Mutating a minibinder against a PemK/MazF family toxin

Target, a type II toxin-antitoxin system PemK/MazF family toxin from Lactobacillaceae: MTQNTPKQGDIVFVDAEPHLDKEYGGHNFNNGNIRRPLIVLSNDDYNEATGMVIGMFVTSSDNFMNEMLKPFADFESGVKGNIVLWQLPTYDAAACHLEVVGHAKSSLVKELKQAATDLFN

Starting minibinder, 68 residues: GPEERREFFRQLAELAKTDPERARRELRYYVAEFGFPDLTTRDLRIAAEQSDNPLEREAILLDLARRQ

The two are predicted to dock like this:
Amino acid sequence: MTQNTPKQGDIVFVDAEPHLDKEYGGHNFNNGNIRRPLIVLSNDDYNEATGMVIGMFVTSSDNFMNEMLKPFADFESGVKGNIVLWQLPTYDAAACHLEVVGHAKSSLVKELKQAATDLFN
Amino acid sequence: GPEERREFFRQLAELAKTDPERARRELRYYVAEFGFPDLTTRDLRIAAEQSDNPLEREAILLDLARRQ
């Protein structure tokens, strides 16, 4: 059980939109979920108790102001892009088919947690 | 790719426990032959700053040097 629970700092892929397989008469409401990388910021106890995660997306887009994006690259998993510092998406880990692919170093996670905390100040 | 990279580094970490100099030689040979083509030079610089794995950082620096 606990081995499948995401931990704070995990780099994960999630289904960013509801996944609805296309079996409805020619109209495909499920064009494939967009799988998006997310860095988990919610603590281990929260993740285990709720089955949820809260974190920040990593995006390949740079359409936003640089102050609100943080460059990111993880060697082991190959996940790279910019961390979106102004959003805190929440996902049900099982429902979004969460897959752990790596883990960010603690100093980066600390910086991201501070950025998240600043949204409430 | 990332799967082969993960397995190589797992094996390298085990070797480093008993023969660190050989581990560094094996790392050098791997980087010289294959490198990490799925990552750009910019990606590698960012990854080096954001890694806490010394073997990983050394590998990144070696690949960056090879590209220069």

The site on the target centered on a strand (Lys70 to Ala73) and the following loop (Phe75, Glu76, Ser77), with Lys80 and Lys105 nearby. The binder surrounded target Phe75 with side chains from helices 1, 3 and 4 and a loop, while its helix 3 also lay against the strand. All structures here were modeled, and every effect on binding is a prediction, not a measurement.

1. The first variant changed binder arginine 5 to glutamate. In helix 1, Arg5 had touched target Phe75 and hydrogen-bonded to its backbone. This binder was predicted to bind far more weakly than the starting design, which remained the incumbent. It could not be placed reliably, plausibly because glutamate cannot donate that hydrogen bond and brings negative charge near target Glu76.

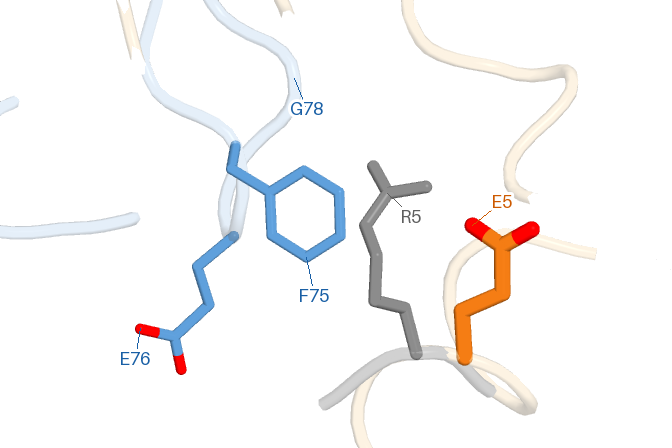
Arginine 5 to glutamate, overlaid on the incumbent's pose near target Phe75, Glu76 and Gly78, with the old side chain gray, the new one orange and target residues blue. Here and below, any dashes link polar atoms that lie close in one sampled model; some don't hold up in repeat predictions, and the text doesn't count them.

2. Next came aspartate 43 to serine and isoleucine 46 to valine, in helix 3. Asp43 had formed a salt bridge with target Lys80, and Ile46 had rested against target Pro71, Phe72 and Ala73. The prediction classed the pair as affinity-reducing. The binding geometry became uncertain; losing the charge pair, shrinking the hydrophobic contact, or both could be responsible.

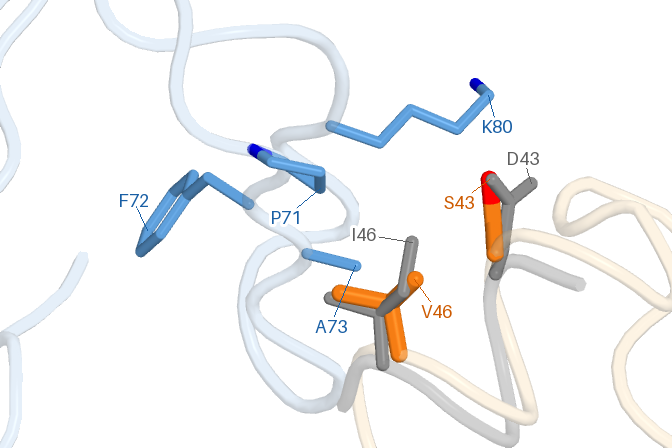
Aspartate 43 to serine and isoleucine 46 to valine, with target Pro71, Phe72, Ala73 and Lys80.

3. This variant combined phenylalanine 36 to isoleucine with glutamine 50 to valine. Loop residue Phe36 had contacted target Phe75, while Gln50 in helix 3 had touched target Phe72 and hydrogen-bonded to the backbone of Pro71 and Ala73. Against the incumbent, computed binding was far weaker. No dependable complex emerged. Valine's side chain cannot make those hydrogen bonds, though losing the aromatic ring at 36 may also have mattered.

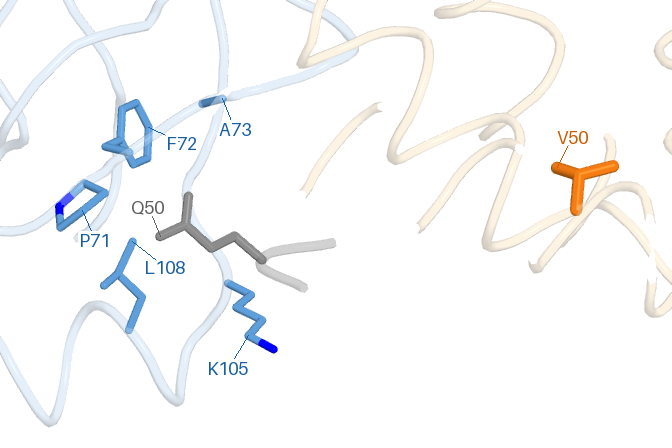
Glutamine 50 to valine, overlaid on the incumbent's pose near target Pro71, Phe72 and Ala73.

4. Phenylalanine 9 to methionine, in helix 1, was paired with phenylalanine 36 to tryptophan. Both original rings had touched target Phe75. This binder was predicted to bind more strongly and became the incumbent, carrying both mutations forward. Both new residues still met Phe75, although binder Arg6 lost contact with target Glu76. A flexible methionine and a broader ring may have fitted Phe75 better, but neither was tested alone.

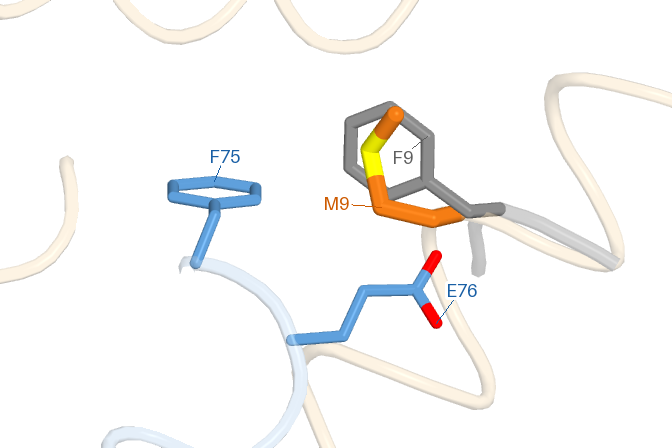
Phenylalanine 9 to methionine, with target Phe75 and Glu76.

5. Proline 2 to valine, in helix 1, came with glutamine 50 to methionine. Pro2 had touched target Ser77, and Gln50 had bonded to the target strand. The pair was classed as strongly affinity-reducing in the prediction. The binder's placement was unresolved. Methionine approximates glutamine's size but lacks its amide, again suggesting that those bonds mattered, though the proline change could have contributed.

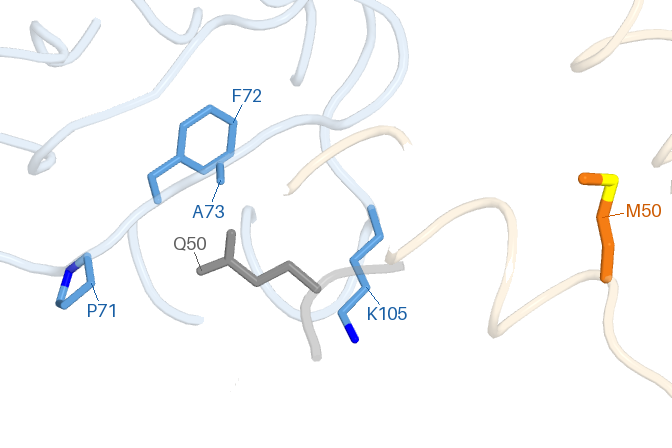
Glutamine 50 to methionine, overlaid on the incumbent's pose near target Pro71, Phe72 and Ala73.

6. Threonine 41 to aspartate altered a helix 3 residue with no persistent target contact. Predicted binding was about equivalent to the incumbent's, and the mutation was not kept. Asp41 did not engage the target either, which probably explains the tolerance.

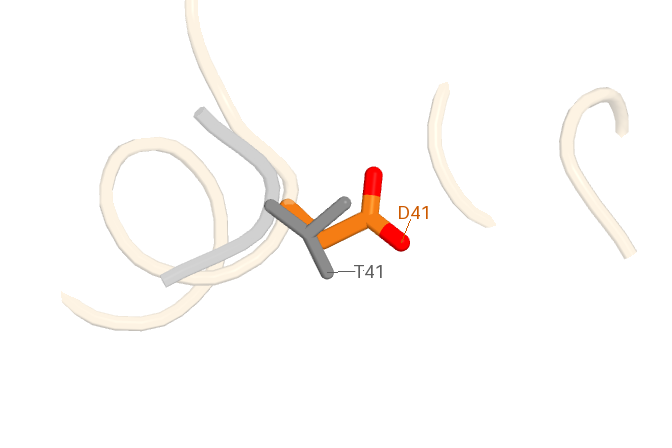
Threonine 41 to aspartate, with no target residue close enough to draw.

7. Alanine 47 to phenylalanine, in helix 3, was combined with isoleucine 60 to tryptophan, in helix 4. Ala47 had touched target Ala73 and Phe75, and Ile60 had also met Phe75. This binder was expected to bind far more weakly than the incumbent. It had no trustworthy docked position, perhaps because the added bulk crowded the space for Phe75.

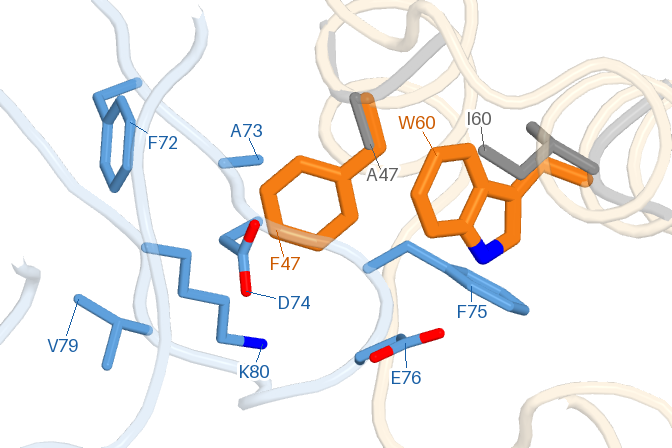
Alanine 47 to phenylalanine and isoleucine 60 to tryptophan, overlaid on the incumbent's pose near target Ala73, Phe75 and Lys80.

8. Aspartate 38 to glutamine was tried with aspartate 43 to glutamate. In the incumbent, loop residue Asp38 only grazed target Lys80, while Asp43 held the salt bridge. The computed effect was strongly affinity-reducing. The complex could not be modeled with confidence. Glutamate kept the charge at 43, so its extra length, the lost charge at 38, or both may have hurt.

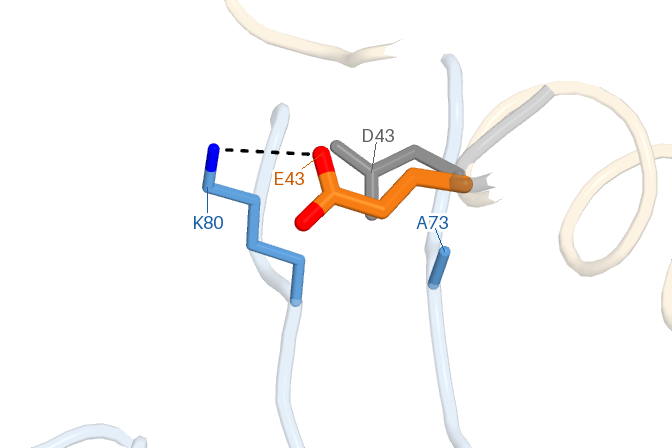
Aspartate 43 to glutamate, with target Ala73 and Lys80.

9. Glutamine 50 to arginine, on its own, replaced the residue bonded to the backbone of target Pro71 and Ala73. Relative to the incumbent, predicted binding was far weaker. No clear binding mode remained. An amide both donates and accepts hydrogen bonds, which suits an exposed strand backbone. Arginine's side chain only donates, and valine and methionine offer no comparable pairing, so one explanation could cover all three.

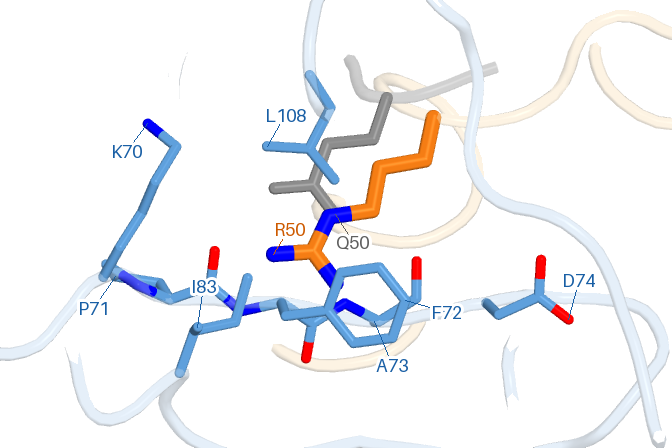
Glutamine 50 to arginine, overlaid on the incumbent's pose near target Lys70, Pro71, Phe72 and Ala73.

10. Aspartate 43 to phenylalanine changed the salt-bridge partner of target Lys80. This binder was predicted to bind far more weakly than the incumbent. Phe43 touched target Ala73, Asp74, Phe75, Gly78 and Lys80, but the salt bridge disappeared and the binder shifted. Broader contact apparently did not compensate for a well-placed charge.

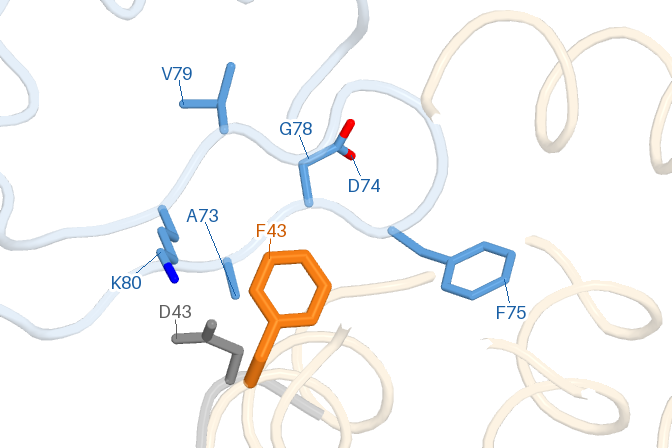
Aspartate 43 to phenylalanine, with target Ala73, Asp74, Phe75, Gly78 and Lys80.

11. Glutamate 56 to aspartate shortened a helix 4 residue that had touched target Phe75 and sat near the like-charged target Glu76. The prediction classed it as strongly affinity-enhancing, and this variant became the incumbent. Asp56 contacted both Phe75 and Glu76. Binder Ala59 gained contact with Phe75 and Arg6 regained Glu76, while binder Leu44 lost Phe75. The like charges stayed close, so a snugger fit around the loop seems likelier than relief of repulsion.

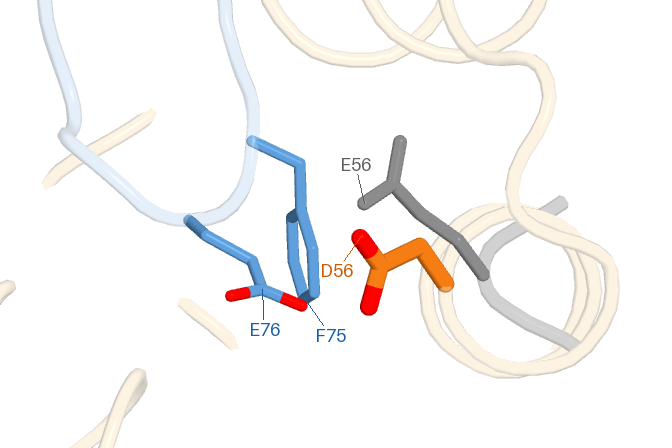
Glutamate 56 to aspartate, with target Phe75 and Glu76.

12. Tryptophan 36 to arginine was paired with threonine 41 to aspartate. Trp36 had lain against target Phe75, whereas Thr41 had no lasting contact. Against the incumbent, modeled binding was far weaker. Arg36 touched target Phe75 and Gly78 and hydrogen-bonded to the backbone from Phe75 to Ser77. Other gains included a salt bridge from binder Arg6 to target Glu76. However, binder Arg5 lost its hydrogen bond, Met9 lost Phe75 and Pro2 lost Ser77. Since Asp41 had been neutral earlier, Arg36 probably did the damage by disturbing helix 1's hold on the loop.

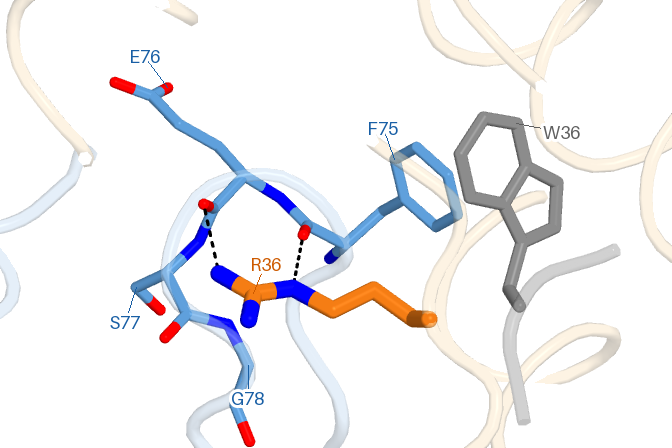
Tryptophan 36 to arginine, with target Phe75, Glu76, Ser77 and Gly78.

13. Isoleucine 60 to tryptophan was then tested alone, at a position touching target Phe75. This binder was predicted to bind far more weakly than the incumbent. Its position on the target was uncertain, consistent with tryptophan being too bulky here. That could also account for variant 7, leaving the effect of binder Phe47 unknown.

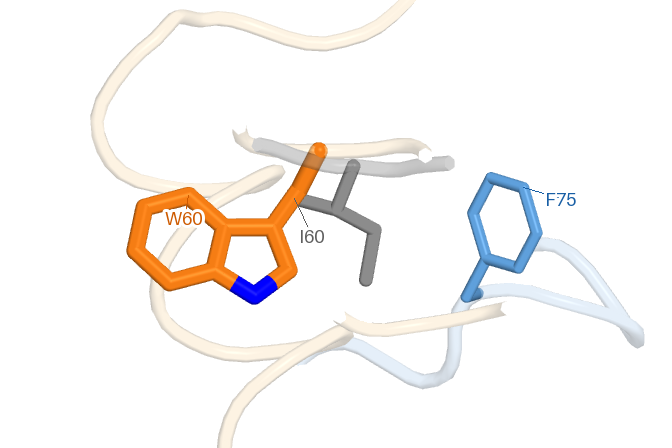
Isoleucine 60 to tryptophan, overlaid on the incumbent's pose near target Phe75.

14. Threonine 40 to aspartate changed a loop residue that had only brushed target Lys80. The mutation was computed to be strongly affinity-reducing. Asp40 found no stable partner, and binder Arg5 lost both its contact and its hydrogen bond with target Phe75. Binder Arg6, Met9 and Leu39 picked up target Val101, Glu76 and Gly78, respectively. The effect was probably indirect, and the contacts do not show how it arose.

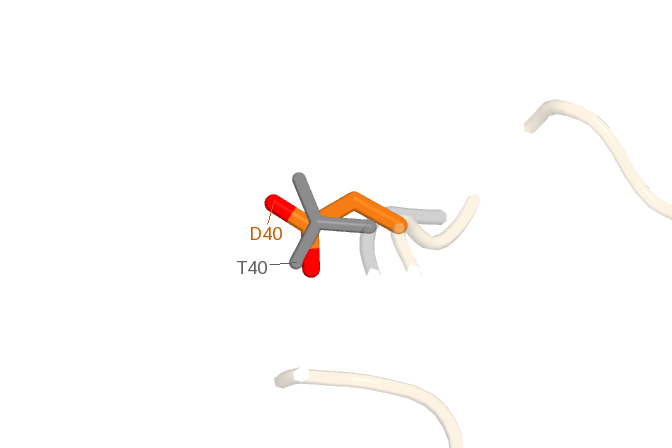
Threonine 40 to aspartate, with no target residue near enough to show.

15. Glutamate 49 to aspartate shortened a helix 3 residue whose backbone had hydrogen-bonded to target Lys105. Expected binding was roughly equivalent to the incumbent's, so Glu49 stayed. Asp49 made the same bond, which presumably depended little on side-chain length.

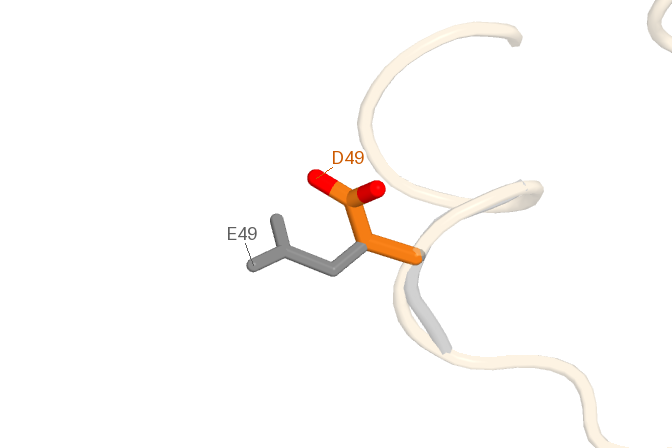
Glutamate 49 to aspartate, with no target residue within drawing distance.

16. Tryptophan 36 to valine was combined with isoleucine 60 to leucine, both at positions touching target Phe75. This binder was predicted to bind far more weakly than the incumbent. Both replacements still reached Phe75, but binder Leu39 and Ala47 no longer did, and Leu39 met target Lys80 instead. The pocket seemed to need a particular shape as well as hydrophobicity, though either mutation could be responsible.

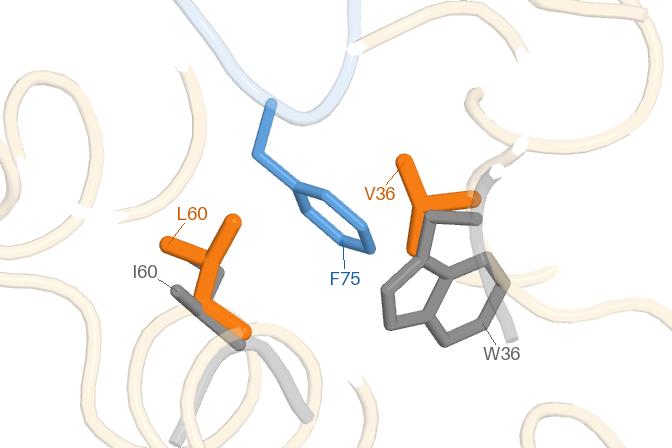
Tryptophan 36 to valine and isoleucine 60 to leucine, with target Phe75.

17. Glutamate 3 to proline, in helix 1, came with phenylalanine 34 to histidine, in helix 2. Neither original residue had consistently touched the target. The prediction classed the pair as affinity-enhancing, and both were kept in the new incumbent. Neither new residue engaged the target, so the contacts do not explain the gain.

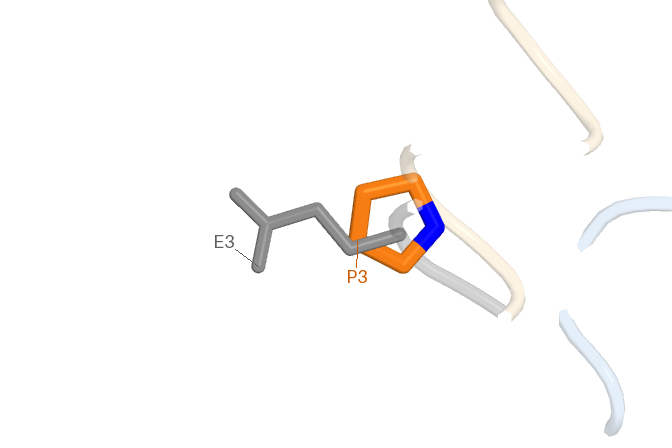
Glutamate 3 to proline, with no target residue close enough to draw.

The best design overall was variant 17: GPPERREFMRQLAELAKTDPERARRELRYYVAEHGWPDLTTRDLRIAAEQSDNPLDREAILLDLARRQ

It carried Pro3, Met9, His34, Trp36 and Asp56, had a confidently modeled interface, and was predicted to bind far more strongly than the starting design.

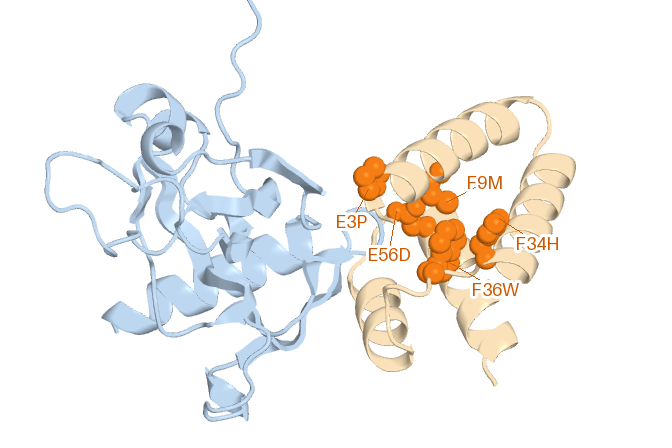
The final complex, with the target pale blue, the binder pale orange and side chains that differ from the start as orange spheres.

For this target, the predictions favored a closely fitted, mostly hydrophobic pocket around its Phe75, lined by binder Met9, Trp36, Leu39, Ala47, Ala59 and Ile60, with aspartate preferred to glutamate at 56. They also favored specific polar partners: binder Arg5 for the Phe75 backbone, the short acidic Asp43 for target Lys80, and the amide of Gln50 for the backbone of target Pro71 and Ala73, with binder Ile46 covering the same strand.

The predictions disfavored replacing those polar residues, or putting tryptophan at 60 or aspartate at 40. Variants without an aromatic residue at 36 also fared poorly, though each carried a second mutation. Aspartate was tolerated at 41 and 49. Extra contacts did not improve predicted binding when they came at the cost of the Arg5 hydrogen bond or the Asp43 salt bridge.